Side-chain replacements in a nanobody against an acyl carrier protein

The starting design is a nanobody modelled against the helical face of an acyl carrier protein from Stutzerimonas nitrititolerans.

Target: MAIVTSQEIKNAFLKANVDFDINTLKADVAFREQGVDSLDFATLLLSIEEAFGVSIPDDKMESLQTIDQICSFVVEHTA

Starting design: QVQLVESGGGLVQAGGSLRLSCAASGSDFSILISGWYRQAPGKQRELVATIDNRGRINYADSVKGRFTISRDNAKNTVYLQMNSLKPEDTAVYYCRHFVVSGDRLRFYWGQGTQVTVSS

Predicted structure:
């Protein structure tokens, strides 16, 4: 079973065109609580789809509010 | 709530051009990111280009310099100008919009439009 780390998620985010420093993100804090706006949030999710070859369902987008939650989603959907 | 209408696909000779359009309609939404994806038979869907509401643009390496994405915010429409088309560009092209409606993030896919490039 593959494990996807917070750093691997952050590495995928580095390809995103966002207006903040990816390295300031805490893995267990909601993106909105760290000042990530809706545009940058959508941009981060898009970068995850592209980096890991996954499709995020519309009804899951609002539930992926932390890096840790994204890690879990990617592991579950890349087997 | 939001409906996407794609147009502009078709059959074209190699070296030719096509312009794809994707108009979004509905009420009480704002588009954050617009994108074009494509899927050739037997292949995974791939991202072609994106443009966001601050004008930030990305292209897949395979289309850089040949394709241009643009959007008209007043019409909620995204365009893909495809120049110097190659047979390898043959695919179903899908538009995608990421939107905010109320305080919720949503996305919508178009139905797809076929682009066929003959040699």

Numbering is sequential along each chain, not an antibody scheme. Every structure here is a prediction, and every binding outcome is inferred from those structures without measurement.

The binder's CDR1 rests on target S38, L39, A42 and T43, while arginines in CDR2 meet target D19, D37 and D40. CDR3 covers a hydrophobic patch including target F41, L46 and M61, and forms salt bridges with target E49 and D58. Each variant is made from the reference, the best design so far, and compared with it. Residues belong to the binder unless marked as the target's.

1. The replacements are I33R, I57V, F98D and F107Y. I33 touches target L39, A42 and T43; F98 touches target A42, L46 and M61; F107 lies along target I56, P57, D58 and M61; I57 has no steady contact. This variant's affinity is estimated to be far lower than the reference's. No reliable pose emerges, plausibly because charges now face a hydrophobic surface.

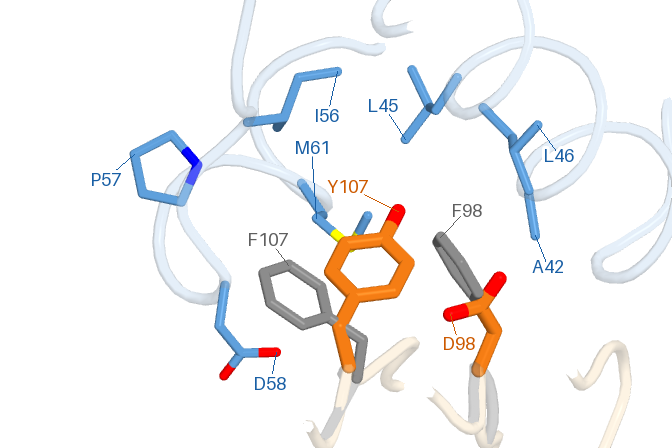
F107Y and F98D, laid onto the earlier pose near target L46, D58 and M61, with old side chains gray, new ones orange and target residues blue. In every panel, a dashed line is a polar contact in that particular model; the text counts only contacts that most of the models share.

2. N53S shortens a CDR2 residue that only grazes target L39. With it, the binder likely ranks alongside the reference, which stays. Serine grazes the same leucine, suggesting that the amide contributes little.

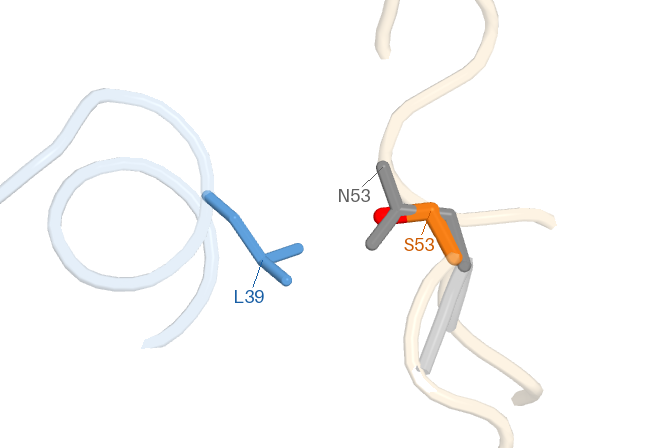
N53S beside target L39.

3. F98M replaces the CDR3 ring that rests on target A42, L46 and M61. If we introduce it, we see steady predicted binding, and the reference stays. Methionine loses target M61 but keeps the other two, so a flexible hydrophobic chain apparently suffices.

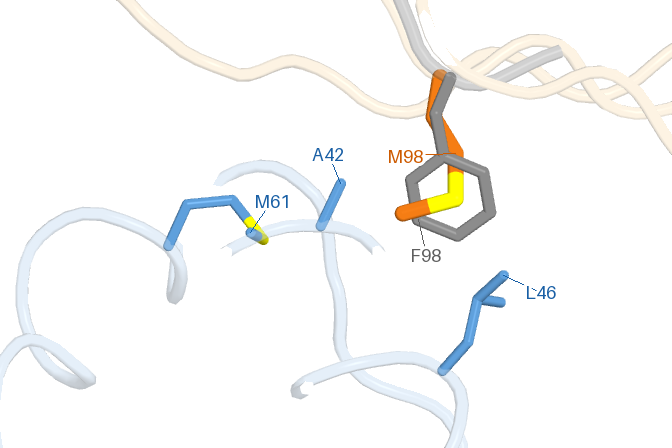
F98M with target A42, L46 and M61.

4. L32D and R56A come together. L32 lies against target S38 and L39; R56 hydrogen-bonds to the backbone of target N17 and pairs with target D19 and D40. Predicted binding deteriorates. D32 scarcely reaches target L39, A56 merely touches target N17, and the pose shifts. Adding an acid and removing a base probably both suit this acidic surface poorly.

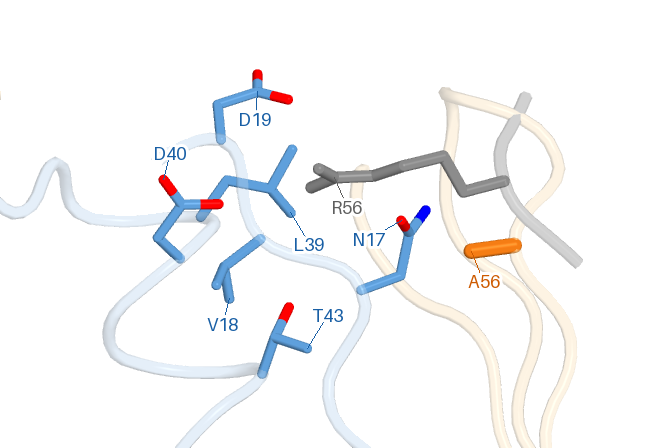
R56A near target N17, D19 and D40.

5. The replacements are I33H and D52A. Both old residues touch target L39, and I33 also meets target A42 and T43. The computed outcome is a steep decline in binding. There is no dependable pose to inspect, though a polar ring may fit badly where isoleucine sat.

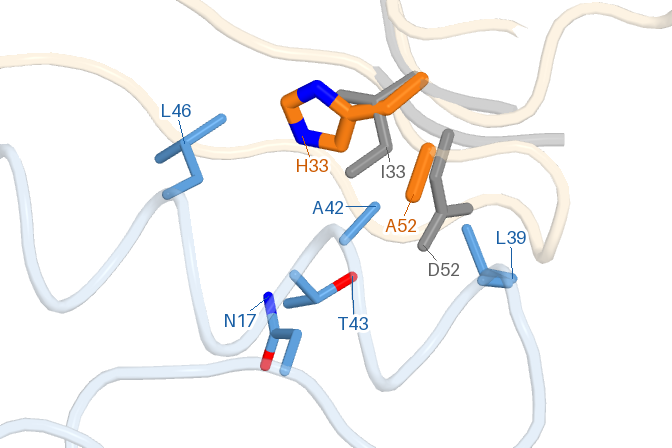
I33H and D52A, laid onto the earlier pose near target L39, A42 and T43.

6. I33Y changes the same isoleucine, while N58H changes a residue that brushes target N17. The variant's affinity is estimated to be lower than the reference's. Y33 touches target L39 and L46 but not A42 or T43, and H58 makes no steady contact. F98 loses target L46, suggesting that the bulky tyrosine crowds its neighbours.

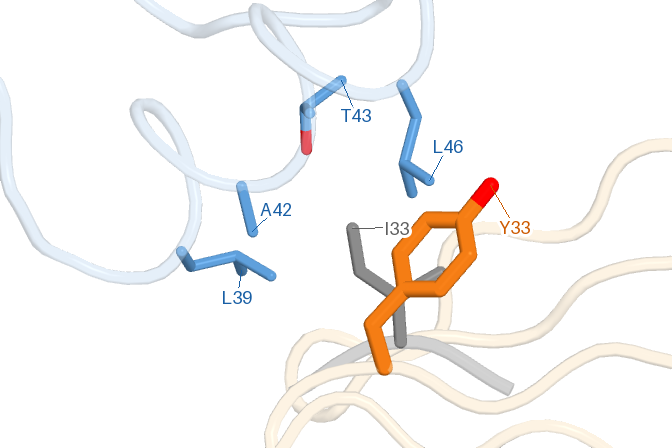
I33Y with target L39, A42, T43 and L46.

7. D103E lengthens a CDR3 acid that barely reaches target E62. The binder likely ranks level with the reference, which is kept. E103 has no steady contact, and swapping acids at the margin seems to matter little.

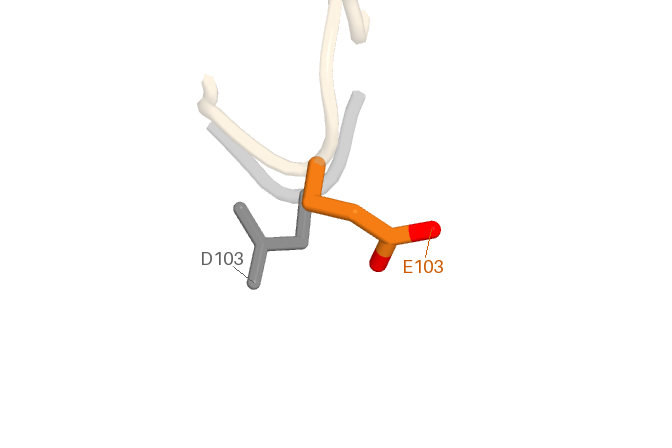
D103E, with no target residue close enough to draw.

8. Here we introduce L32Q, D52Y, R54V and F107Y. The first three positions touch target L39, R54 also pairs with target D19 and D37, and F107 lies along target I56 to M61. What we see is looser predicted binding. The pose shifts, V54 loses steady contact, and Y107 keeps only target D58 and M61. R56 also loses its salt bridges, so weaker charge pairing is a likely contributor.

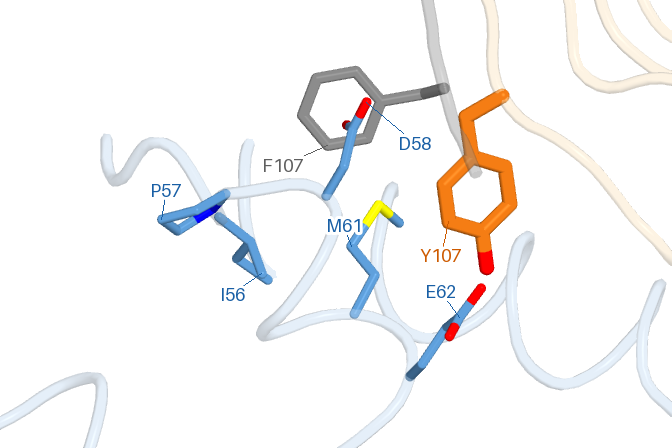
F107Y with target I56, P57, D58 and M61.

9. The replacements are L32V, D52F, N58Y and R106Y. L32 and D52 contact target L39, N58 brushes target N17, and R106 pairs with target D58. Modelled binding deteriorates sharply. In a shifted pose, F52 meets target T43 and L46, Y58 meets target E50, and Y106 has no steady partner. The new rings may pull CDR2 out of register, since R54 loses target D37 and L39.

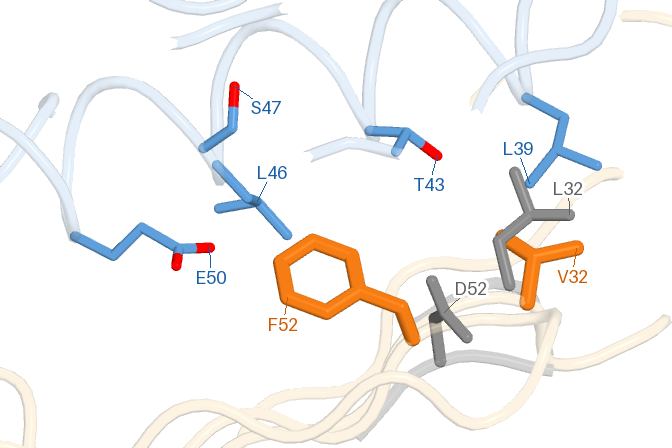
D52F and L32V near target L39, T43 and L46, with the old binder laid onto the new pose.

10. This variant carries L32M, R56K, V100T and R106F. L32 touches target S38 and L39, V100 grazes target S38, and the arginines pair with target D19 and D40 (R56) and D58 (R106). The predicted outcome is a decline in binding. M32 and T100 preserve their contacts, and K56 holds target N17. Both positions that held arginine lose their salt bridges, which may explain the cost.

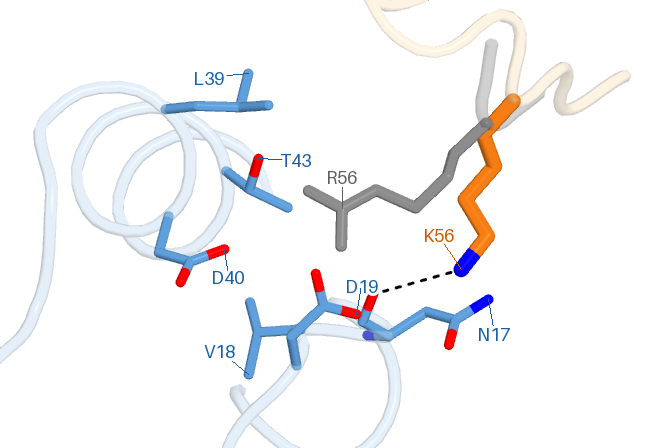
R56K near target N17, D19 and D40.

11. L32N replaces the leucine on target S38 and L39, and R104K an arginine just within reach of target E62. Affinity is estimated to fall below the reference's. K104 stays peripheral, while N32 barely meets target L39. Lost hydrophobic packing is the likelier cause, though neither replacement is tested alone.

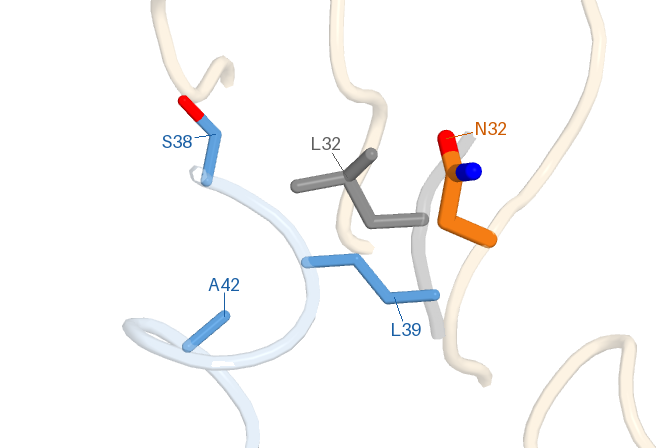
L32N with target S38, L39 and A42.

12. The replacements are L32M, R56H, L105R and R106H. L32 touches target S38 and L39, R56 holds target N17, D19 and D40, L105 rests on target F41, A42 and M61, and R106 pairs with target D58. The binder likely ranks alongside the reference, which remains. H56 forms no salt bridge, but H106 hydrogen-bonds to target D58, and R105, although near target R32, engages target E62 and Q65. These new polar contacts may offset the losses.

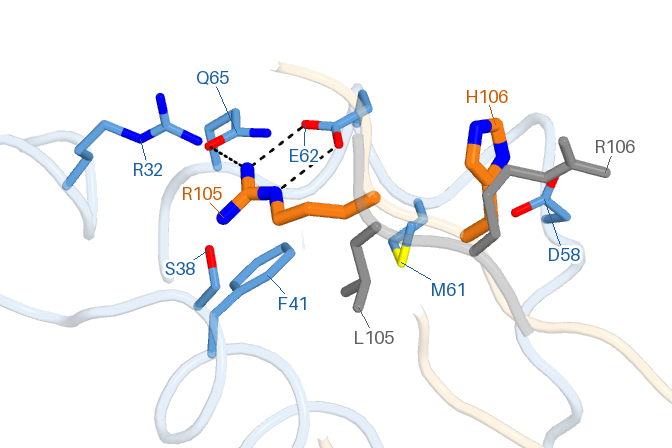
L105R and R106H with target R32, F41, D58, E62 and Q65.

13. We introduce R54W, R96W, F98L and R104K. R54 pairs with target D19 and D37, R96 pairs with target E49, F98 covers target A42, L46 and M61, and R104 grazes target E62. We see much looser predicted binding. No pose is trustworthy; exchanging salt-bridging arginines for bulky neutral rings is a plausible cause.

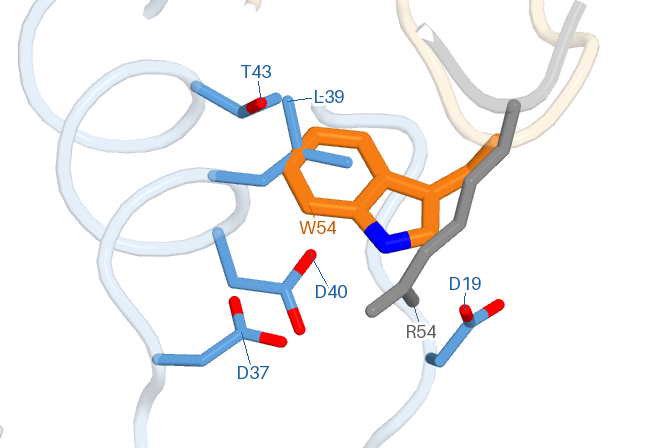
R54W, laid onto the earlier pose near target D19, D37 and D40.

14. F98I puts a branched chain in place of the ring on target A42, L46 and M61. Predicted binding remains comparable, and the reference is unchanged. I98 keeps only target L46, so phenylalanine's other contacts seem to add little.

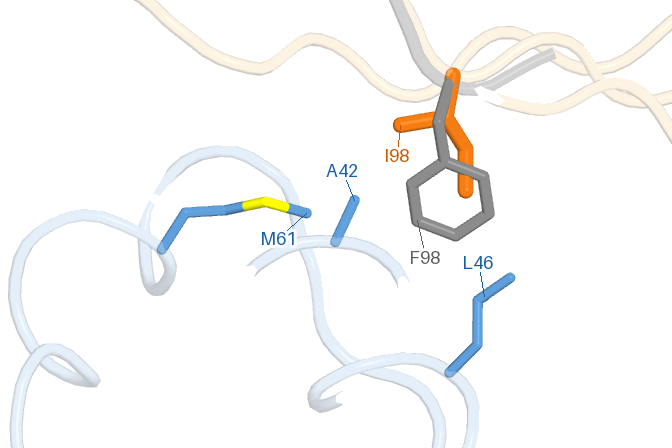
F98I with target A42, L46 and M61.

15. L105I and F107T both alter CDR3. L105 rests on target F41, A42 and M61; F107 lies along target I56 to M61, with a backbone hydrogen bond to target D58. The computed outcome is an improvement in binding, and this becomes the reference. I105 preserves the packing, while T107 adds another hydrogen bond to target D58. A small hydroxyl may suit this acid, but R104 also gains a salt bridge to target E62, and neither replacement can take sole credit.

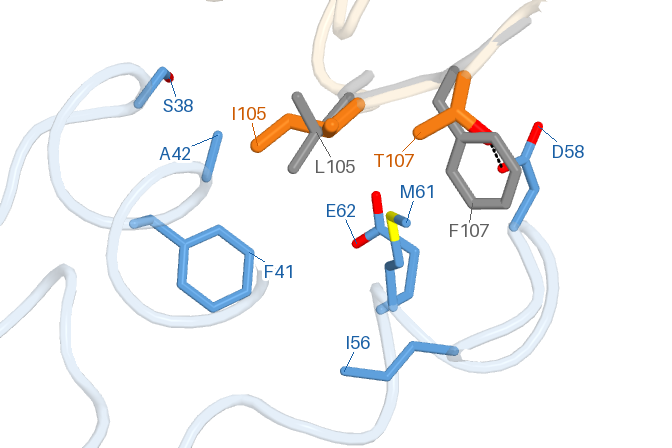
L105I and F107T with target F41, A42, D58 and M61.

16. F98W enlarges a ring that now touches only target A42 and L46. The variant's affinity is estimated to be higher than the reference's, and it is carried forward. Tryptophan keeps both contacts and adds target L45, E49 and M61. The broad indole probably fills space that phenylalanine, methionine and isoleucine leave open.

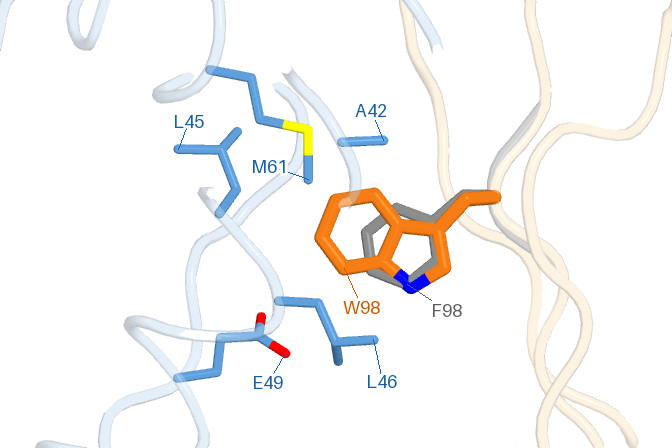
F98W with target A42, L45, L46, E49 and M61.

17. The replacements are N53S, W98F, R104P and I105L. N53 grazes target L39, W98 spans the patch around target L45, R104 pairs with target E62, and I105 touches target F41, A42 and M61. The binder likely ranks below the reference. L105 packs similarly, but F98 retreats to target A42 and L46, and proline cannot form the salt bridge. Undoing the tryptophan probably accounts for part of the drop.

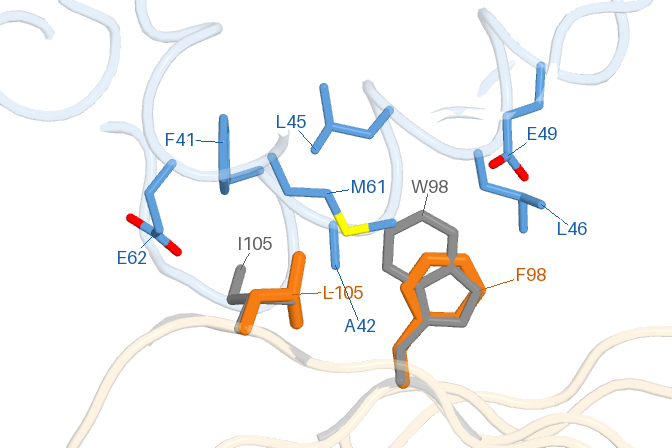
I105L and W98F with target F41, L45, L46 and M61.

18. S30R changes a CDR1 serine with no steady target contact. We see unchanged predicted binding, and the reference stands. The arginine finds no partner either, suggesting that positive charge needs an acid within reach to help.

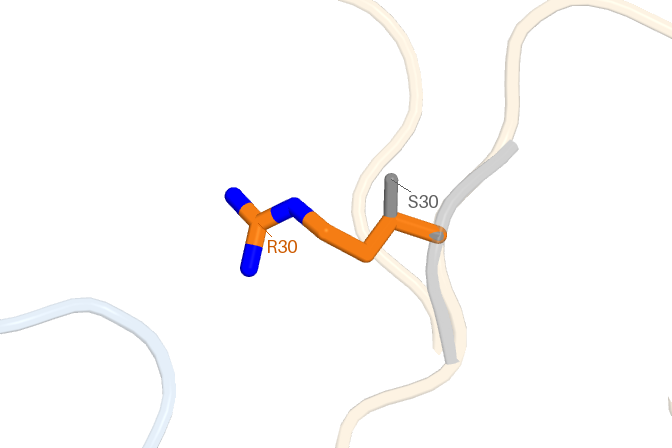
S30R, with no target residue close enough to draw.

19. This variant combines S34Q, N53S, N58T and S101E. N53 and N58 brush target L39 and N17 respectively, and neither serine has a steady contact. Predicted binding improves, making this the reference. Among the new residues only S53 even grazes the target. R54 gains a salt bridge to target D40, but direct contacts at the replaced positions do not explain the result.

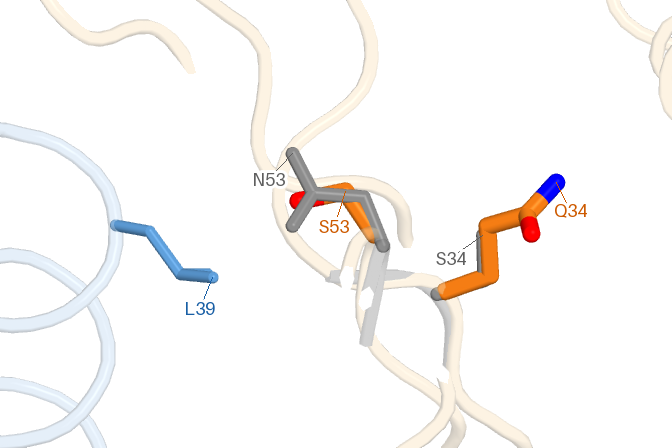
N53S and S34Q, with target L39.

The best design overall is variant 19, carrying S34Q, N53S, N58T, F98W, S101E, L105I and F107T. Its interface is modelled with confidence, and it is predicted to bind far better than the start.

Final design: QVQLVESGGGLVQAGGSLRLSCAASGSDFSILIQGWYRQAPGKQRELVATIDSRGRITYADSVKGRFTISRDNAKNTVYLQMNSLKPEDTAVYYCRHWVVEGDRIRTYWGQGTQVTVSS

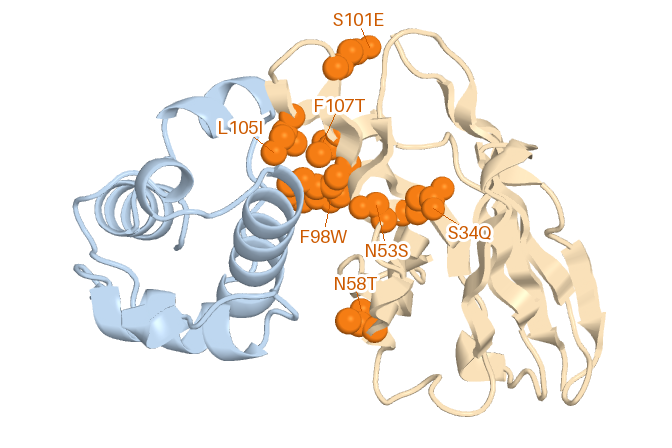
The whole final complex, with the target pale blue, the binder pale orange and side chains that differ from the start as orange spheres.

The predictions favor a hydrophobic centre bordered by partners for the target's acids. The clearest single lesson is tryptophan at binder position 98, spanning target A42, L45, L46, E49 and M61. Around it, they favor aliphatic side chains: leucine at 32 against target L39, isoleucine at 33 against target A42, T43 and L46, and isoleucine at 105 against target F41 and M61. At the border, the best design keeps R54 and R56 for target D19, D37 and D40, R96 for target E49 and R104 for target E62, and offers target D58 a threonine at 107.

The predictions disfavor polar residues at 32, bulky or charged ones at 33, aromatic rings at 52, and removing salt bridges without supplying other polar contacts. These warnings come from combined replacements, so they are less certain than the preference for tryptophan.